The target was RimM, a bacterial ribosome maturation factor. Its site lay toward the C-terminal end of the chain, where strands and loops presented a mixture of nonpolar, polar and charged groups.

Target sequence: MSGAPRHIRNYPDLTWLGTVLGAHGMNGEIKVRPETDDPEYYLETPAFFVETATSLNHLDVEEIHLQKGQWLVAFAGVTSRVEAEAFKNARLLLPDEQLKPLAPGEHFQHRIQGCQVASTTGEPLGTISRVIETGANDVYEVRHEGRAFLVPVVPHIVISVDTEAQKVVIDPIPGLLDEESGK

The starting binder was a 66-residue miniprotein with two helices facing the site: MSLYEQLQEAYRSSKRYLRRLEEFWERVRRRGEDTPESRRRYERYREALKEALRSLERAIEEARRQ

Predicted structure:
């Protein structure tokens, strides 16, 4: 189970692409942390589903731009700081068909976090706690009972990634994980 | 936390893990428990982590210039 809030997990046709950090300025703009590794791709997105703790609404985008790695979004009808603050911690979602097409082997970071990790023989090895983006091969941090190990995302080591099943299969070094686990 | 700080933490944690991996492998060798297959798998794992560290170094330097 990922660490994401439970109110988000009931939308199988929508993908989480951003997290609202708060209001920006006095005119209703919203500052959003992108949950994608290509935030520029989405700068012409015409609308997002926006989920708060109590609601899910489809909001039209009037303006969106990228500043210091964050989206600044003006939604139609959200024109004051008070209105914008109501979206703090909300999630921006898109239908899967509106996502940037993935290159083979690429995955959105939040779809990877929380995945179960197993060996090629089916042994459970833990859960992915974060993805370290390096600019070349990514590295998964896998956590099991308070301990962690790092798995480079390369074909010989990460065998498969299935975000729908929330399962990742790796080929670990024999014996390494026994010493990492402490028994 | 800034991008620069996030990259530095990623670098430090990856470097610590690489050291632990190398120490583990040295123990395997001292016990005489290495095989050609396990050595090959270790070498691939180690090289992939080293490539990740080199990429993080480049990203850290780029972030520092900004």
């Amino acid at each position: 189970m990922s660490g994401a809030p439970r109110h988000i997990r009931n939308y199988p046709d929508l993908t989480w692409l951003g997290t609202v950090l708060g209001a920006h300025g006095m005119n209703g703009e919203i500052k959003v942390r992108p949950e994608t590794d290509d935030p520029e791709y989405y700068l012409e997105t015409p609308a997002f589903f926006v989920e708060t703790a109590t609601s899910l609404n489809h909001l039209d985008v009037e303006e969106i731009h990228l500043q210091k790695g964050q989206w600044l979004v003006a939604f139609a009808g959200v024109t004051s700081r008070v209105e914008a603050e109501a979206f703090k911690n909300a999630r921006l979602l898109l239908p899967d068909e509106q996502l940037k097409p993935l290159a083979p082997g690429e995955h959105f970071q939040h779809r990877i976090q929380g995945c179960q990790v197993a060996s090629t023989t089916g042994e459970p090895l833990g859960t992915i706690s974060r993805v370290i983006e390096t600019g070349a091969n990514d590295v998964y941090e896998v956590r099991h009972e308070g301990r962690a190990f790092l798995v480079p995302v390369v074909p010989h080591i990460v065998i498969s990634v299935d975000t729908e099943a929330q399962k990742v299969v790796i080929d670990p070094i024999p014996g390494l994980l026994d010493e990492e686990s402490g028994k | 936390m800034s991008l620069y700080e996030q990259l530095q933490e990623a670098y430090r944690s990856s470097k610590r893990y690489l050291r632990r991996l190398e120490e583990f492998w040295e123990r395997v060798r001292r016990r005489g428990e290495d095989t050609p297959e396990s050595r090959r798998r270790y070498e691939r794992y180690r090289e992939a982590l080293k490539e990740a560290l080199r990429s993080l170094e480049r990203a850290i330097e780029e972030a520092r210039r900004q």

All structures and binding outcomes described here were computed, and none was measured. Residues numbered 130 and above belong to the target, and those with lower numbers to the binder.

The first variant put arginine in place of Ala52, a second-helix residue that grazed the target's Thr134 and Val139. The models read this as a loss for binding. No reliable pose emerged, perhaps because a long, charged side chain could not fit where a methyl group had sat. The starting binder remained the working design.

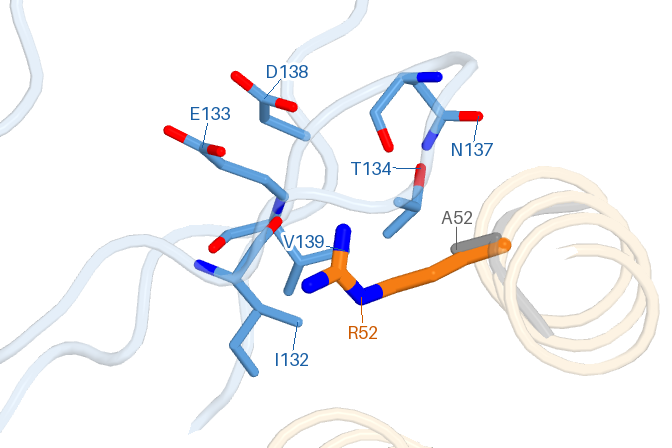
Arginine in place of Ala52, overlaid on the earlier pose near Thr134 and Val139, with the old side chain gray, the new one orange and target residues blue. Here and below, any dashes link polar atoms that lie close in one sampled model; some don't hold up in repeat predictions, and the text doesn't count them.

Arginine was then tried in place of Leu3, which began the first helix and had no steady contact with the target. Checked in silico, it looked like an upgrade, and it entered the working design. The arginine had no steady partner in this model either, so the contacts did not explain the gain.

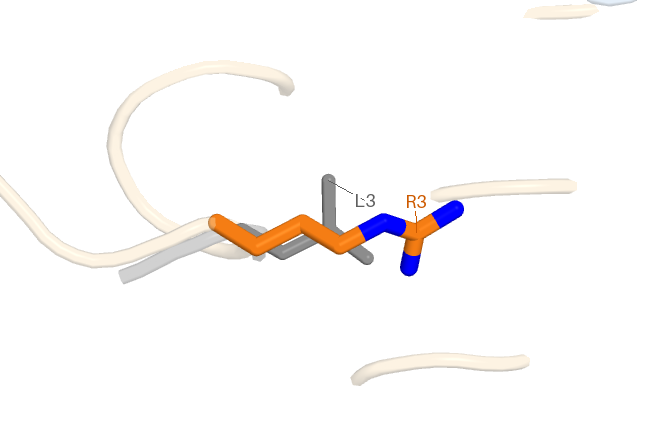
Arginine in place of Leu3, with no target residue near enough to be drawn.

One variant combined leucine in place of Tyr4, tyrosine in place of Phe24 and aspartate in place of Ser55. Tyr4 had no regular partner, Phe24 lay against Gly175, Leu176 and Glu179, and Ser55 touched Thr134. The binder's predicted hold was essentially unchanged, and the set was not kept. Leu4 remained free, Tyr24 retained only Gly175, and Asp55 added Ala136, while the binder's Ala48 lost Val154. Small gains and losses may have cancelled.

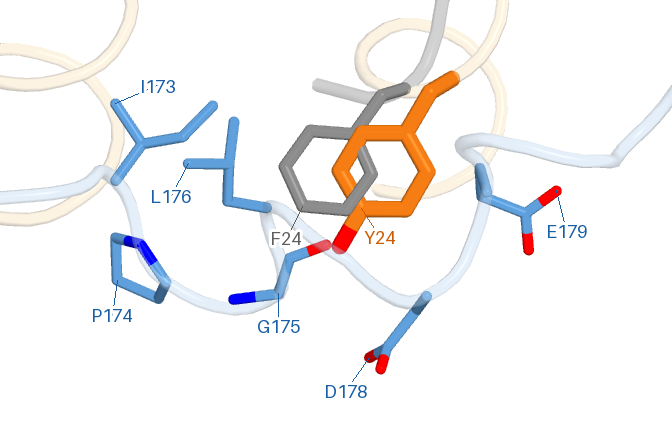
Tyrosine in place of Phe24, near Gly175, Leu176 and Glu179.

Aspartate in place of Ser55 returned alongside tryptophan in place of Phe24 and glycine in place of Ala48, which had rested on Pro152 and Val154. Predicted binding improved, and all three were carried forward. The binder shifted: Trp24 lay against Pro174, Gly48 only brushed Val154, and Asp55 met Ala136 and hydrogen-bonded to the backbone and side chain of Asn137. The binder's Gln6 gained a hydrogen bond to Arg130 and joined Leu7 against Ile132, although Leu49 left Pro152. Better anchoring at the Asn137 loop was a plausible contribution, but no single replacement could be credited.

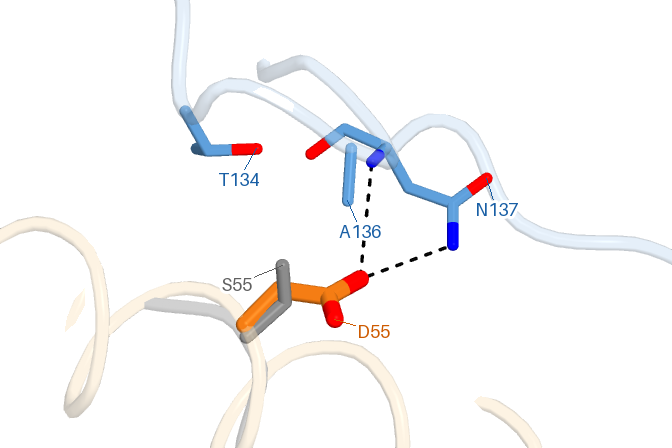
Aspartate in place of Ser55 near Thr134, Ala136 and Asn137, with the old binder laid onto the new pose.

Phenylalanine in place of Arg41 altered a second-helix position that formed a salt bridge with Asp171. It appeared to impair modelled binding and was dropped. The ring lay against Asp171 and Pro174, and Leu7 lost Ile132. An aromatic ring was probably a poor neighbor for the carboxylate, having no charge to offer it.

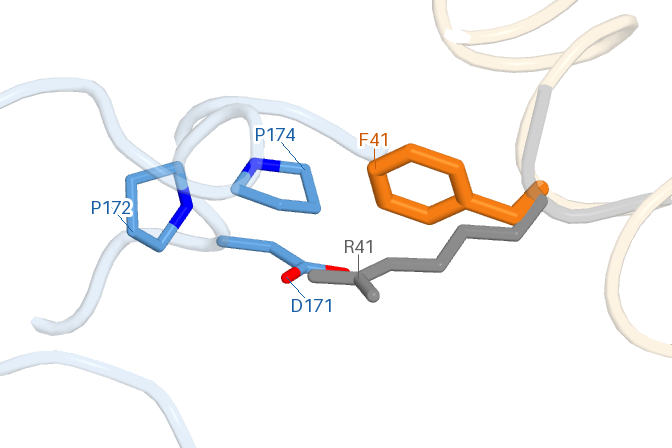
Phenylalanine in place of Arg41, near Asp171 and Pro174.

Methionine in place of Arg41 was combined with arginine in place of Gly48 and asparagine in place of Ala59. The old residues had, respectively, paired with Asp171, grazed Val154 and rested on Thr134. The calculation showed a large loss for binding, and the set was discarded. The binder could not be placed with confidence. Enlarging two small interface residues might have crowded the target, though the three effects could not be separated.

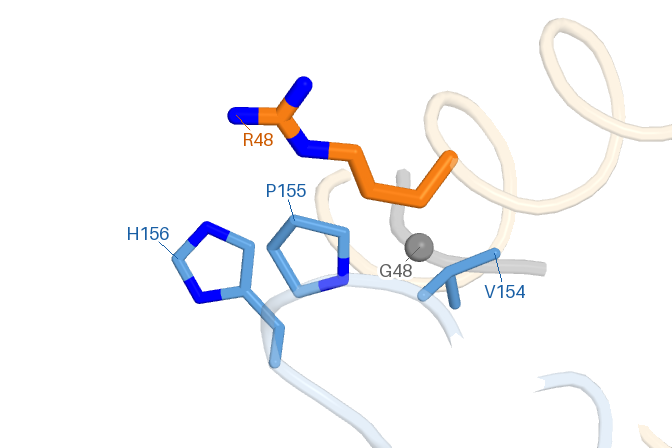
Arginine in place of Gly48, near Val154, Pro155 and His156.

Proline went in place of Arg44, which leaned on His156 from the second helix. In silico, this looked like a downgrade, and arginine stayed. Pro44 only skimmed His156 and Ile157, and the pose moved. Tyr17, Leu21 and Arg41 found new contacts, but Gln6 lost its partners and Arg3 lost a hydrogen bond it had by then formed with the Glu133 backbone. Proline lacks an amide hydrogen and likely disturbed the helix.

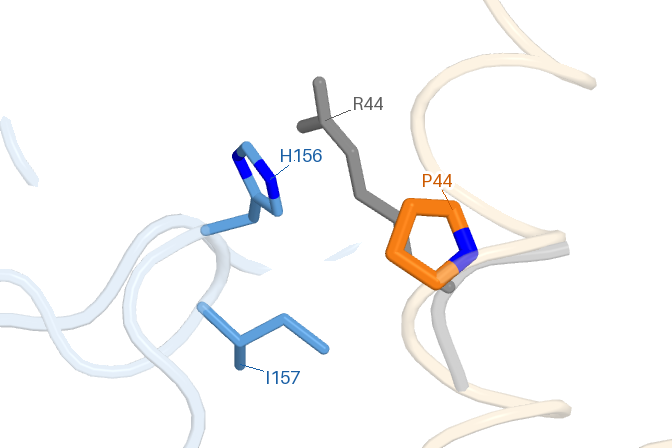
Proline in place of Arg44 near His156 and Ile157, with the old binder laid onto the new pose.

Glutamine in place of Leu21 changed a first-helix residue that sat against Ile173. The modelled hold was weaker, so leucine was retained. Gln21 merely grazed Leu176, and the binder shifted, making contacts through Ser13, Tyr17 and Trp24 while Arg3 and Gln6 lost theirs. A polar amide was presumably ill suited to this nonpolar patch.

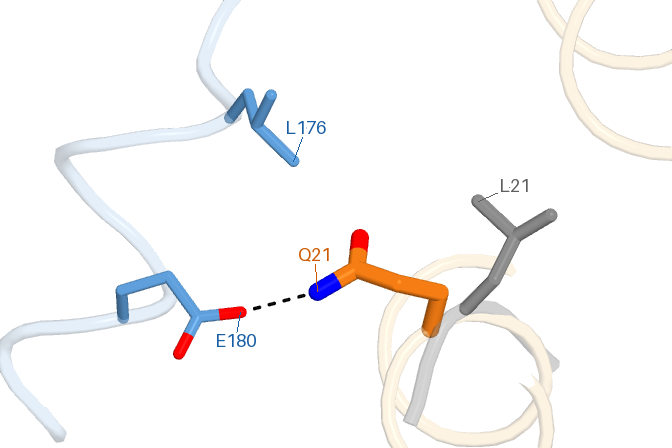
Glutamine in place of Leu21 near Leu176 and Glu180, with the old binder laid onto the new pose.

Leucine was put in place of Glu51, a second-helix residue hydrogen-bonded to Asn137. Predicted binding improved greatly, and the replacement joined the working design. Leu51 settled against Val154, Leu49 reached Ile173, and Arg20 bonded to the Gly175 backbone. Leu21 left Ile173, Tyr45 left Pro172, and the Arg41 salt bridge disappeared, showing that it was dispensable here. Covering a nonpolar valine was probably worth more than a hydrogen bond for which water could compete.

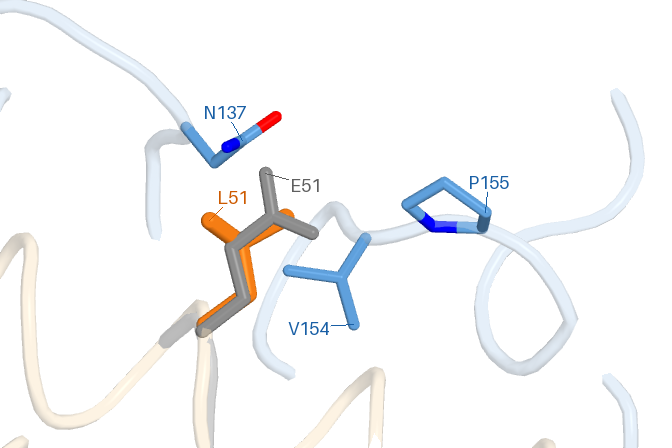
Leucine in place of Glu51, near Asn137, Val154 and Pro155.

Asparagine was tried in place of Arg44, still resting on His156. It appeared to have no real effect on computed binding and was not adopted. Asn44 kept the same contact, suggesting that neither length nor positive charge was needed there, and that proline's difficulty had been with the backbone.

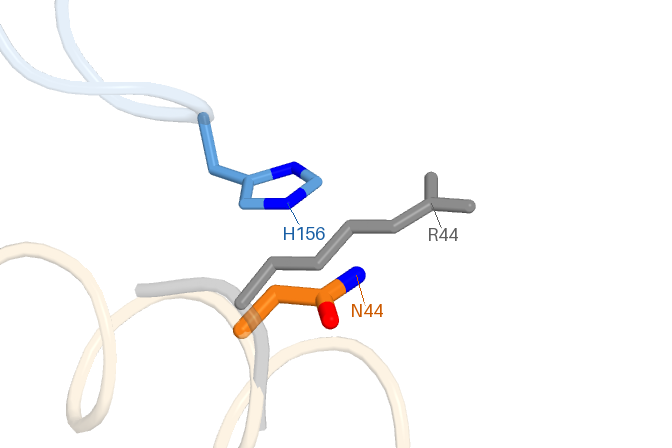
Asparagine in place of Arg44, beside His156.

Another variant carried glycine in place of Arg16, glutamate in place of Tyr17 and aspartate in place of Leu51. Arg16 had touched Glu180 and Leu51 had covered Val154, while Tyr17 lay on Leu150 and Leu176 and bonded to the Leu150 backbone. The models indicated a severe loss for binding, and none was kept. In the shifted pose, Gly16 and Asp51 had no steady partners. Glu17 kept the backbone bond and touched Phe149 and Leu150, but not Leu176. Gln6 and Leu7 left Ile132, though Arg41 regained its salt bridge. Trading nonpolar surface for carboxylates likely contributed, as might the helix-loosening glycine.

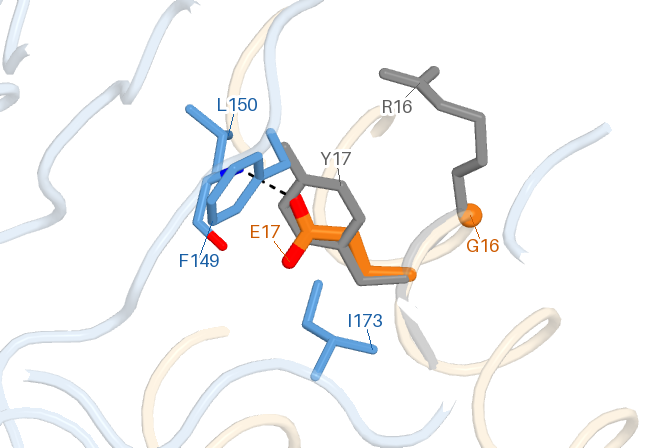
Glutamate in place of Tyr17 and glycine in place of Arg16 near Phe149, Leu150 and Ile173, with the old binder laid onto the new pose.

Tyrosine was placed at Arg20, a first-helix residue that lay along Gly175 and Asp178, hydrogen-bonding to the backbone of the former and forming a salt bridge with the latter. In silico, it looked like a major downgrade, and arginine stayed. Tyr20 touched only Glu179 and Leu21 lost its contact with Pro174, while Arg41 and Tyr45 gained partners. A neutral ring evidently could not replace a flexible, positively charged donor against this acidic stretch.

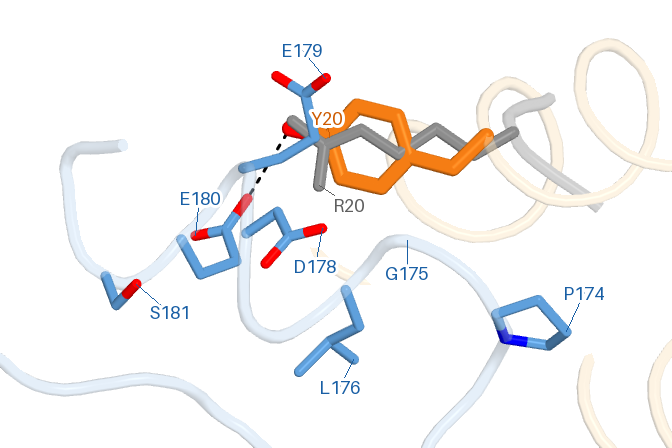
Tyrosine in place of Arg20, near Gly175, Asp178 and Glu179.

Lysine went in place of Ala10, which faced Val139 from the first helix. The predicted hold was weaker, and the working design stood. Lys10 lay on Ile132 instead, and the binder moved, adding contacts at Tyr17 and Trp24 while Gln6 and Leu7 lost Ile132 and Arg3 lost Glu133. The longer side chain may have displaced its neighbors.

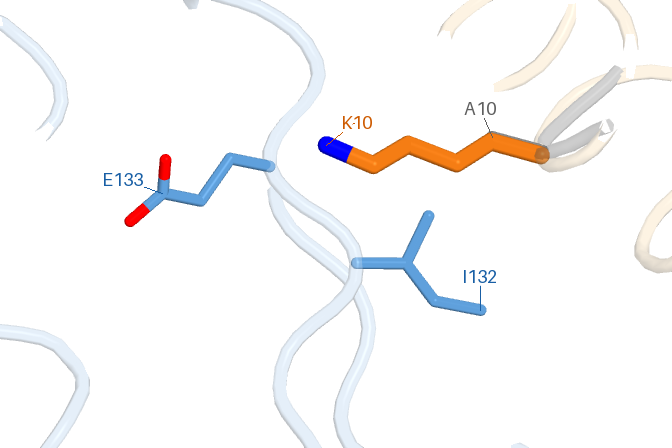
Lysine in place of Ala10 near Ile132 and Glu133, with the old binder laid onto the new pose.

Valine in place of Ala10 was combined with methionine in place of Leu51 and glutamate in place of Leu56. Ala10 had touched Val139, Leu51 Val154, and Leu56 both Thr134 and Val139. Predicted binding was reduced, and the set was left behind. Val10 added Ile132 and Met51 added Pro155, but Glu56 only skimmed Thr134, Val139 and Pro152. Leu7 lost Ile132, and Glu9 lost a salt bridge to Arg130. Charge on a largely nonpolar surface and crowding at position 10 were both possible causes.

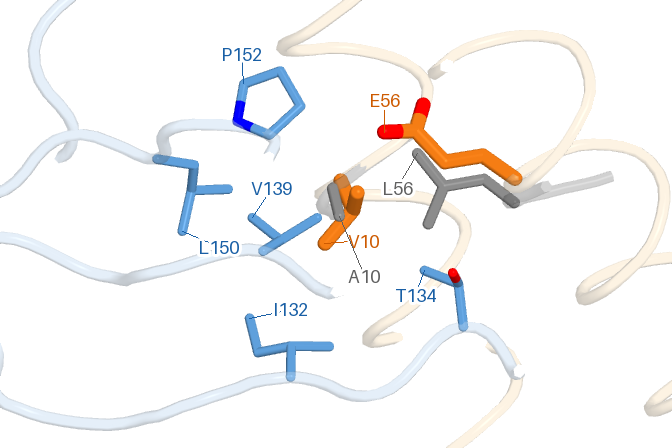
Valine in place of Ala10 and glutamate in place of Leu56, near Ile132, Thr134, Val139 and Pro152.

Arginine in place of Gln6 came with lysine in place of Arg16 and alanine in place of Tyr17. Gln6 had engaged Arg130 and Ile132, Arg16 had touched Glu180, and Tyr17 had spanned Leu150 and Leu176. The combination appeared to impair modelled binding severely and was not retained. Arg6 and Ala17 kept only glancing contacts, Lys16 had no steady partner, and Arg20 lost its bond to Gly175. Removing the ring and bringing positive charge near Arg130 could each have contributed.

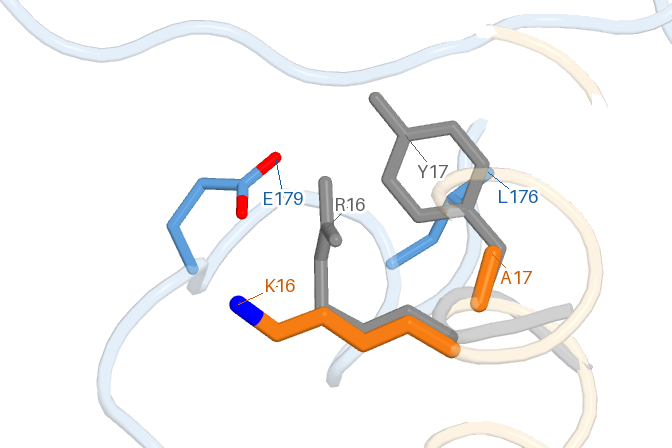
Alanine in place of Tyr17 and lysine in place of Arg16 near Leu176 and Glu179, with the old binder laid onto the new pose.

The best design overall therefore carried Arg3, Trp24, Gly48, Leu51 and Asp55. Its interface was modelled with confidence, and its predicted binding was far better than that of the starting binder.

Final sequence: MSRYEQLQEAYRSSKRYLRRLEEWWERVRRRGEDTPESRRRYERYREGLKLALRDLERAIEEARRQ

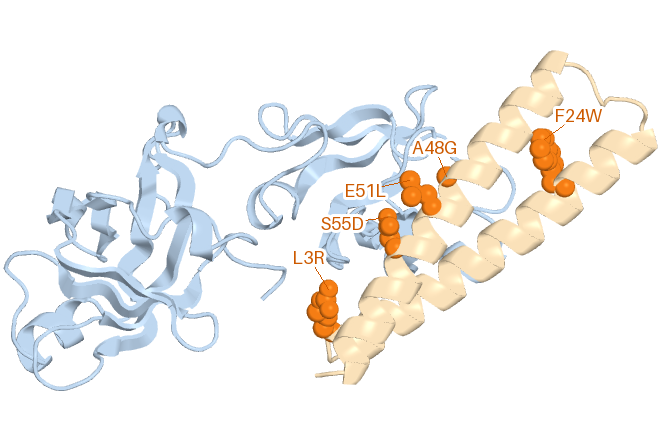
The final complex, with the target pale blue, the binder pale orange and side chains that differ from the start as orange spheres.

The predictions favored nonpolar cover bordered by well-placed polar groups. The clearest single preferences were leucine at binder position 51, against the target's Val154, and arginine at 20, against Gly175 and Asp178. Leucine suited position 21, alanine suited 10 and 52, and arginine was favored at 3 for unclear reasons. Support for Gln6, Arg16, Tyr17, Trp24, Gly48, Asp55 and Leu56 came only from combined replacements. Tyr45 and Leu49 covered the region around the target's Ile173 but were never varied. The models disfavored long, charged residues at 10 and 52, glutamine at 21, the aromatic rings tried at 20 and 41, and proline within the second helix. Less certainly, they also argued against carboxylates at 17, 51 and 56, where the binder met the target's nonpolar surface.